# Mutating a minibinder against a clostridial peroxiredoxin

The target was a thioredoxin-dependent peroxiredoxin from Clostridia.

Target sequence: MIETGKKLPDFELLDDAGNTVTSEDLRGHKSILYFYPKDNTPGCTNEAVSFENAREELEKEGYQIIGVSKDSVDSHKRFKEKYLLNFTLLSDPELQLIKAMGVWVEKKMFGKKYFGVARTTFLIDENLKIDKVYPNVKPAGHGEEILKGIRSQQ

Starting binder: GLSEEEALARLKKDPDFRAFLLAIKRVMKSYMNFSDEEKEAVIEAVNERWRELARQNGFPPEYITDVTADQMDDEIIPVVNDFLREMQ

Predicted complex (target, then binder):
């Protein structure tokens, strides 16, 4: 997992509308970059909705919200439409950014080893520097957790 | 005793395990709509059955681990589908 103080790795991904987004597009903006396993699952839906519930307040604090998963552009588009999400989702099916951030981890279920996304949130400053890492995120109420953390630093 | 790898190979041939996986797929169709108490009960039932099947197939006790609530929510269906594909 990439640590606080490191530079955000270079990336080039498509957003939910099919537009190219690069790491340099984040320069000059504060960003909440969160990584989740898969669209439309119960945990990932609760997490996305929690960010949407906090979105306007987070934007008042100067942060844009960006979600990342390995789902397709079309999956992200449908996920946003279904749950009325109004922040950017990036499609990373080739695991470009997910691996570069160190959040593609080995897991086990029923004796089977498999790889998956470690649910993790990064705060990125205007110079593409990782300012804070929230590892092992619990989905429920996470958007509010981030908002409280940002406000407590003021 | 068996190694974890040998026990896993045996598990993949167990028709009771296949039936368990299919039952998980069925319950997960409605799982998002369950109350917290109902979800907790499903997780316990899944883990109780998993522990039985793991012991039945010779898993060393230290390798019999529960499915977490997060795994139930977000990861169990792809894992179940991978198993079913391998067991065809």
């Amino acid at each position: 997992m990439i640590e606080t103080g490191k530079k955000l790795p270079d990336f080039e991904l498509l957003d939910d509308a099919g537009n190219t987004v690069t790491s340099e597009d984040l320069r000059g903006h504060k960003s909440i970059l969160y990584f989740y396993p898969k669209d439309n699952t119960p945990g990932c839906t609760n997490e996305a909705v929690s960010f949407e519930n906090a979105r306007e307040e987070l934007e008042k604090e100067g942060y844009q919200i960006i979600g990342v998963s390995k789902d397709s552009v079309d999956s992200h588009k449908r996920f946003k439409e279904k749950y009325l999400l109004n922040f950017t989702l990036l499609s990373d099916p080739e695991l470009q950014l997910i691996k570069a951030m160190g959040v593609w981890v080995e897991k086990k279920m029923f004796g089977k080893k498999y790889f998956g996304v470690a649910r993790t949130t990064f705060l990125i400053d205007e110079n593409l520097k990782i300012d804070k890492v929230y590892p092992n995120v619990k989905p429920a109420g996470h958007g509010e957790e981030i908002l409280k953390g940002i406000r407590s630093q003021q | 005793g068996l190694s974890e790898e040998e026990a896993l190979a045996r598990l993949k041939k167990d028709p009771d395990f296949r039936a368990f996986l299919l039952a998980i797929k069925r319950v997960m169709k409605s799982y998002m709509n369950f109350s917290d108490e109902e979800k907790e009960a499903v997780i316990e039932a899944v883990n109780e059955r998993w522990r039985e099947l793991a012991r039945q197939n010779g898993f060393p006790p230290e390798y019999i681990t529960d499915v977490t609530a997060d795994q139930m929510d977000d990861e169990i269906i792809p894992v179940v589908n991978d198993f079913l594909r391998e067991m065809q």

All structures and binding effects described here were predicted by computation, not measured in a laboratory.

## Around the target's Met109, Phe110 and Tyr114

The first mutant put isoleucine in place of the binder's Trp50, tyrosine in place of Asp70 and histidine in place of Ile76. Trp50 had packed against the target's Phe110, Asp70 had paired with Lys138, and Ile76 had touched Met109 and Phe110. The mutant was expected to be a much weaker binder than the starting design, which remained the reference, the best design so far. The pose shifted, Tyr70 found no steady partner, and His76 left Phe110 and hydrogen-bonded to Tyr114. Ile50 still reached Phe110, but a less complete hydrophobic pocket and the lost salt bridge may both have mattered.

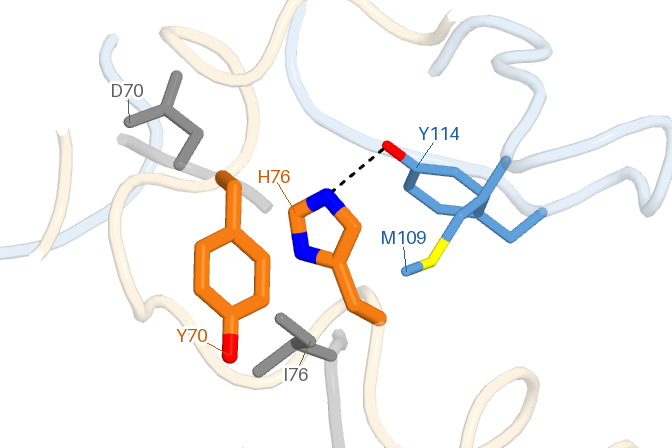
Histidine in place of Ile76 and tyrosine in place of Asp70 with target Met109 and Tyr114, the old binder overlaid on the new pose (old side chains gray, new orange, target blue). In every panel, a dashed line is a polar contact in that particular model; the text counts only contacts that most of the models share.

Next came methionine in place of Ile24, lysine in place of Glu75 and leucine in place of Asp82. Ile24 had touched the target's Phe110, Glu75 had bonded to Lys107 and Tyr114, and Asp82 had grazed Lys112. Predicted binding was sharply reduced. Met24 and Leu82 packed against the same partners, while Lys75 lay on Met109 and Tyr114 without the glutamate's salt bridge or hydrogen bond. Reversing the charge beside Lys107 was a plausible cause, though untested alone.

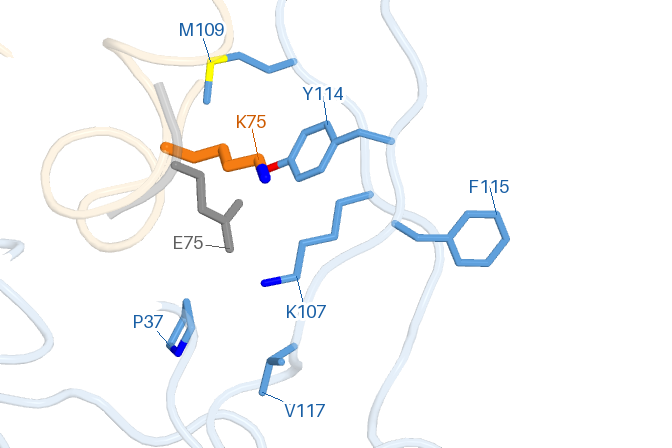
Lysine in place of Glu75, with target Lys107, Met109 and Tyr114.

Tyrosine was then tried in place of Trp50, the helix 3 residue resting on the target's Phe110. Predicted binding was essentially unchanged, and the reference stood. Tyr50 kept the contact, suggesting that a smaller aromatic ring sufficed.

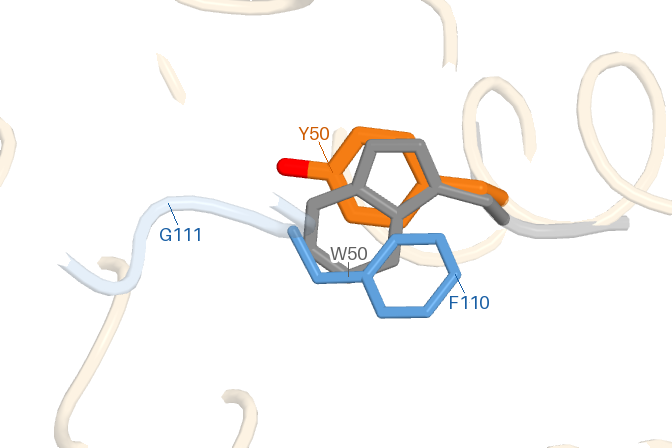
Tyrosine in place of Trp50, with target Phe110 and Gly111.

## Helix 4 and the target's loops

Another mutant carried glutamate in place of Asp74. This binder aspartate had hydrogen-bonded to the target's Thr41 and the backbone of Gly43 and Cys44, and formed a salt bridge with Arg119. It came out level in the prediction and was not kept. Glu74 gave up the backbone bonds but held Thr41 and Arg119, so retaining an acid apparently mattered more than its length.

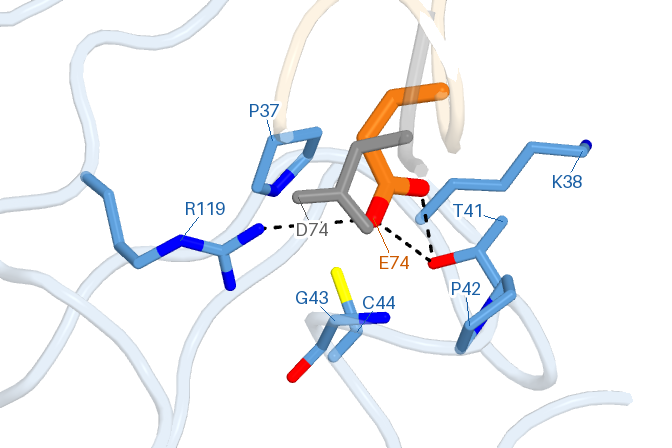
Glutamate in place of Asp74, with target Thr41, Gly43, Cys44 and Arg119.

Aspartate was introduced in place of Pro78, a helix 4 residue with no steady target contact. The mutation was expected to enhance affinity, and this mutant became the reference. Asp78 formed salt bridges with the target's Lys38 and Lys70. The added charge pairing probably explained the gain, although removing a proline may also have steadied the helix.

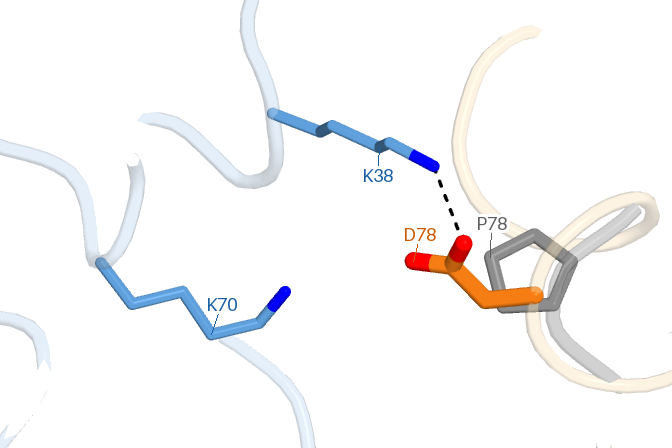
Aspartate in place of Pro78, with target Lys38 and Lys70.

## Along the edges of the interface

The following mutant combined proline in place of Met32, leucine in place of Phe59 and valine in place of Ile76. The old residues had touched, respectively, the target's Pro42, Gly111, and Met109 with Phe110. The modelled interface neither improved nor deteriorated appreciably, so the reference stayed. Pro32 and Val76 kept those partners, while Leu59 lost Gly111, a contact that seemed dispensable.

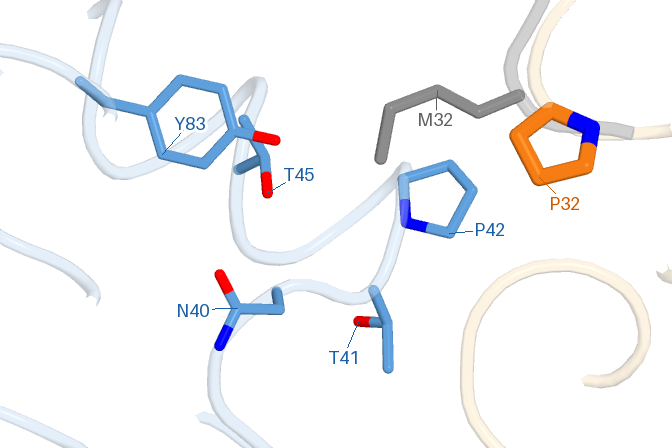
Proline in place of Met32, with target Thr41, Pro42 and Thr45.

Glutamate went in place of the binder's Asp73, which had leaned on the target's Pro42. Expected affinity hardly moved, and the mutation was dropped. Glu73 hydrogen-bonded to the backbone of Gly43, but the binder's Asp74 stopped packing there, perhaps making an even trade.

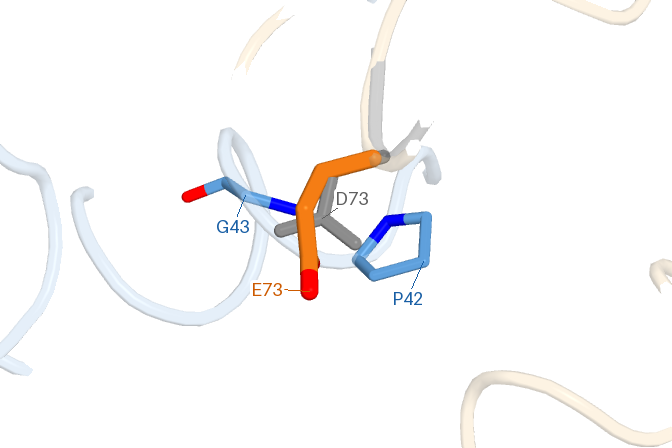
Glutamate in place of Asp73, with target Pro42 and Gly43.

In helix 1, alanine was put in place of Leu8, which had packed against the target's Gly111. The mutant tied with the reference in the prediction and did not replace it. Ala8 made no steady contact, implying that the leucine had contributed little.

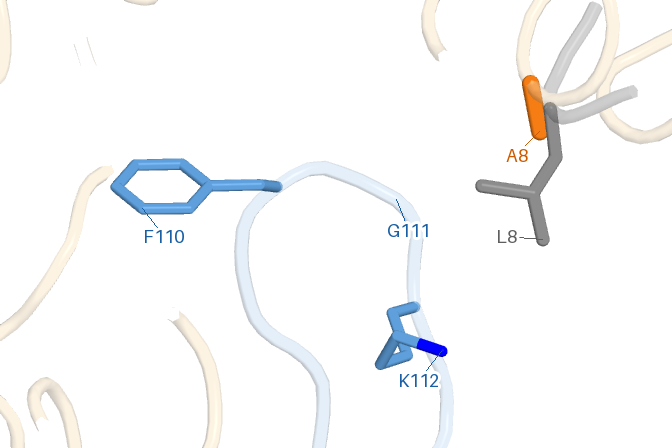
Alanine in place of Leu8, with target Phe110, Gly111 and Lys112.

One mutant had arginine in place of both Lys39 and Ile43 in helix 3, and threonine in place of Ile77 in helix 4. None of these binder residues had steadily touched the target. Predicted binding was improved, and all three mutations entered the reference. Only Arg39 made contact, packing on the target's Pro42. The binder's Tyr31 also reached Pro42, and Met32 gained Thr41 and Thr45. A closer fit there may have helped, but no single mutation could be credited.

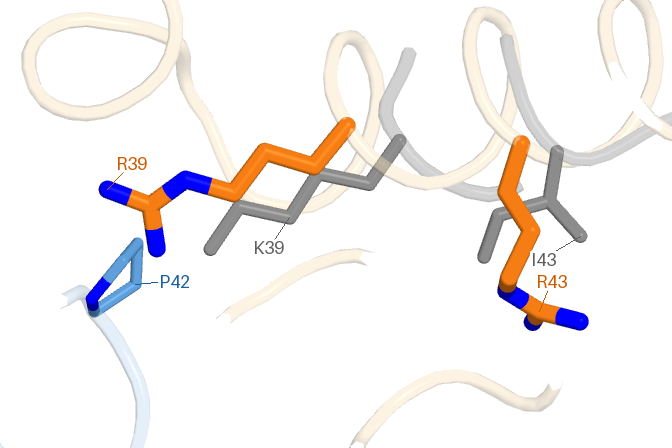
Arginine in place of Lys39 and Ile43, with target Pro42.

Serine was then tested in place of Met32, which now spanned the target's Thr41, Pro42 and Thr45. Predicted binding stayed about the same, and methionine was retained. Ser32 only brushed Pro42, so the methionine's packing was unlikely to explain the preceding gain by itself.

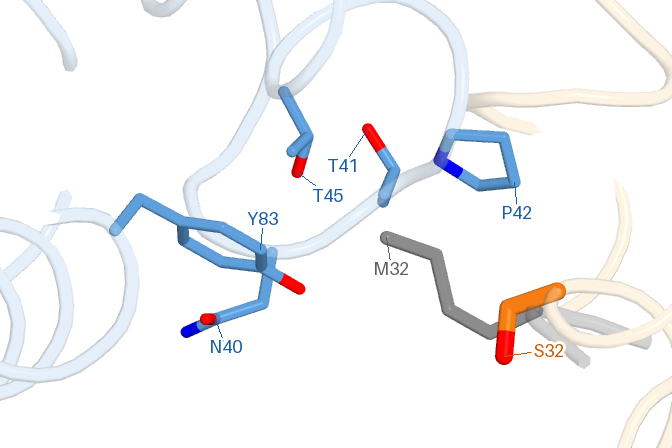
Serine in place of Met32, with target Thr41, Pro42 and Thr45.

Tryptophan in place of Phe59 enlarged the binder loop residue lying against the target's Gly111. This was expected to leave affinity much as it was, and the reference held. Trp59 touched the same glycine, and its extra bulk found no new partner.

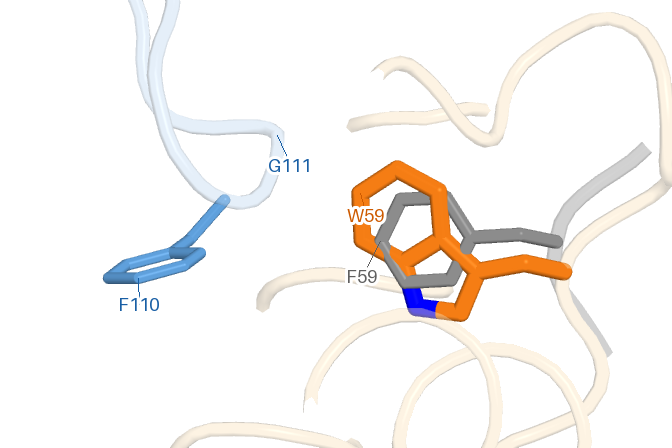
Tryptophan in place of Phe59, with target Phe110 and Gly111.

## Helix 4 and its neighbors

Glycine in place of Asp74 removed the binder side chain bonded to the target's Thr41, Gly43, Cys44 and Arg119. The mutant came out behind in the prediction and was set aside. Gly74 barely reached Lys38 and Thr41. The binder's Asp70 picked up Arg119 and Asp73 bonded to Gly43, apparently without making up the loss. Since glutamate had been tolerated, the missing acid was the likely cause, possibly compounded by glycine's tendency to loosen helices.

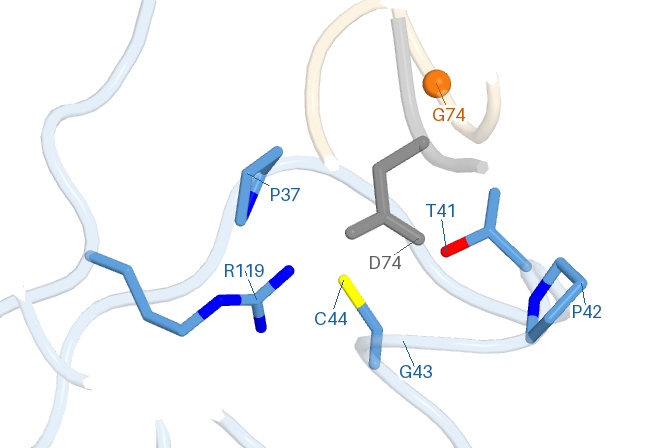
Glycine in place of Asp74, with target Thr41, Gly43, Cys44 and Arg119.

A further mutant brought tyrosine in place of Ile24, leucine in place of Asp73 and tryptophan in place of Phe83. Ile24 had packed on the target's Phe110, Asp73 on Pro42, and Phe83 on Phe110 and Lys112. The modelled interface deteriorated, leaving the reference in place. Leu73 touched Pro42 and Gly43, but Tyr24 lost steady contact, and Trp83 traded packing on Phe110 for a hydrogen bond to its backbone. The larger rings may have fitted poorly around Phe110, though neither was tested separately.

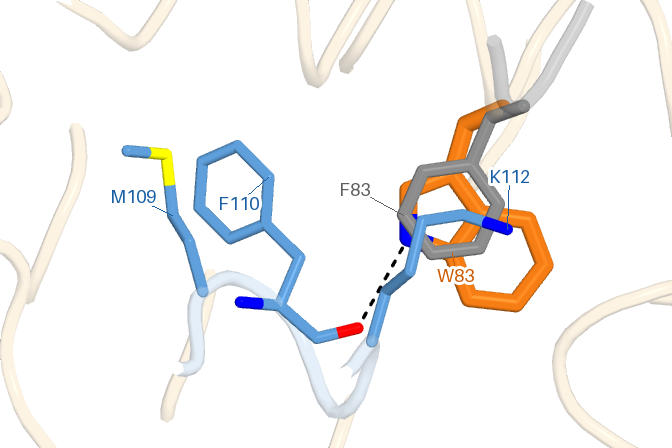
Tryptophan in place of Phe83, with target Met109, Phe110 and Lys112.

Leucine was placed at the binder's position 76, in place of the isoleucine touching the target's Met109 and Phe110. No clear change in affinity was predicted, so isoleucine stayed. Leu76 kept both partners, as valine had, suggesting that the site accepted several aliphatic shapes.

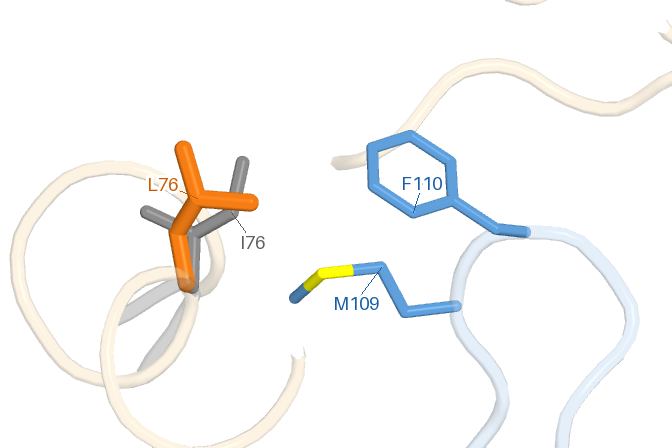
Leucine in place of Ile76, with target Met109 and Phe110.

Alanine in place of Met32 was combined with aspartate in place of Glu75 and tyrosine in place of Phe83. Met32 had covered the target's Thr41, Pro42 and Thr45, Glu75 had bonded to Lys107 and Tyr114, and Phe83 had packed on Phe110 and Lys112. These mutations together were expected to reduce affinity and were discarded. Ala32 grazed Pro42, Asp75 preserved the glutamate's bonds, and Tyr83 kept its packing while hydrogen-bonding to the Phe110 backbone. The binder's Arg39 lost Pro42 and Asp74 stopped packing on Thr41, but the contacts offered no clear explanation.

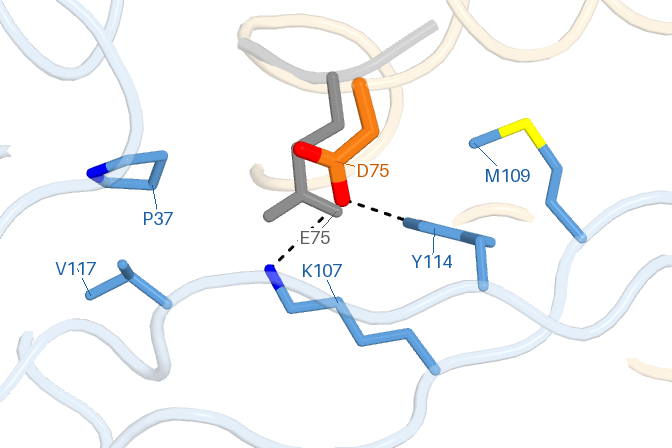
Aspartate in place of Glu75, with target Lys107, Met109 and Tyr114.

Threonine in place of Ile24 came with aspartate in place of Val67 and serine in place of Asp78. Ile24 had touched the target's Phe110, Val67 had touched Met109 and Phe110, and Asp78 had paired with Lys38. The mutant fell far behind the reference in the prediction. Its position on the target was too uncertain to assign contacts. Polar groups in the hydrophobic pocket and removal of the acid at 78 could each have contributed.

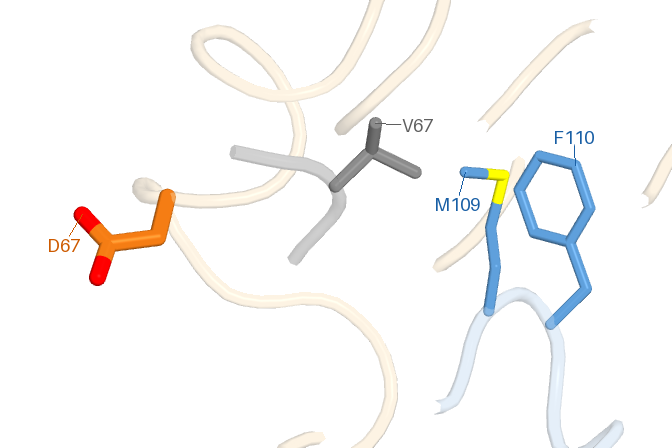
Aspartate in place of Val67 with target Met109 and Phe110, the mutant overlaid on the earlier design's pose.

## What the target wants from a binder

The best design carried Arg39, Arg43, Thr77 and Asp78. It was expected to be a much stronger binder than the starting design, and its interface was modelled with confidence.

Final binder: GLSEEEALARLKKDPDFRAFLLAIKRVMKSYMNFSDEEREAVREAVNERWRELARQNGFPPEYITDVTADQMDDEITDVVNDFLREMQ

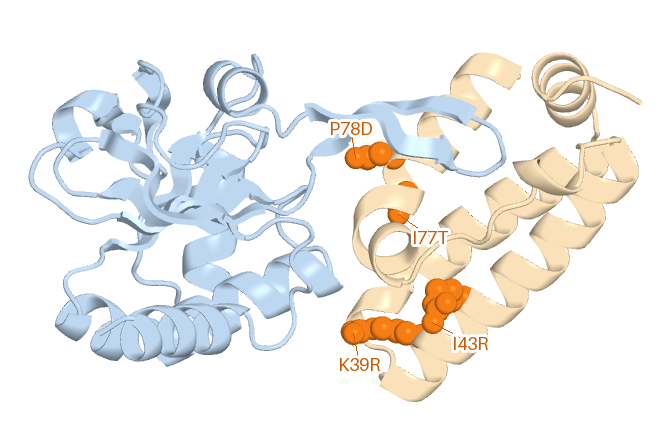
The whole final complex, with the target pale blue, the binder pale orange and side chains differing from the start as orange spheres.

The predictions favored a hydrophobic pocket around the target's Phe110 and Met109, built from the binder's Phe17, Phe20, Leu21, Ile24, Val46, Trp50, Val67, Ile76, Val79 and Phe83. Tyrosine at 50 and leucine or valine at 76 were tolerated. Mutants bringing in polar or bulkier residues at 24, 67, 76 or 83 fared worse, although always with other mutations present.

They also favored acids along the binder's helix 4, facing basic target residues: position 74 toward Arg119, 78 toward Lys38 and, less certainly, 75 toward Lys107. Glycine at 74 and, probably, a positive charge at 75 were changes to avoid. Arg39, Arg43 and Thr77 were supported only as a set, while the binder's positions 8, 32 and 59 accepted varied side chains with little predicted effect.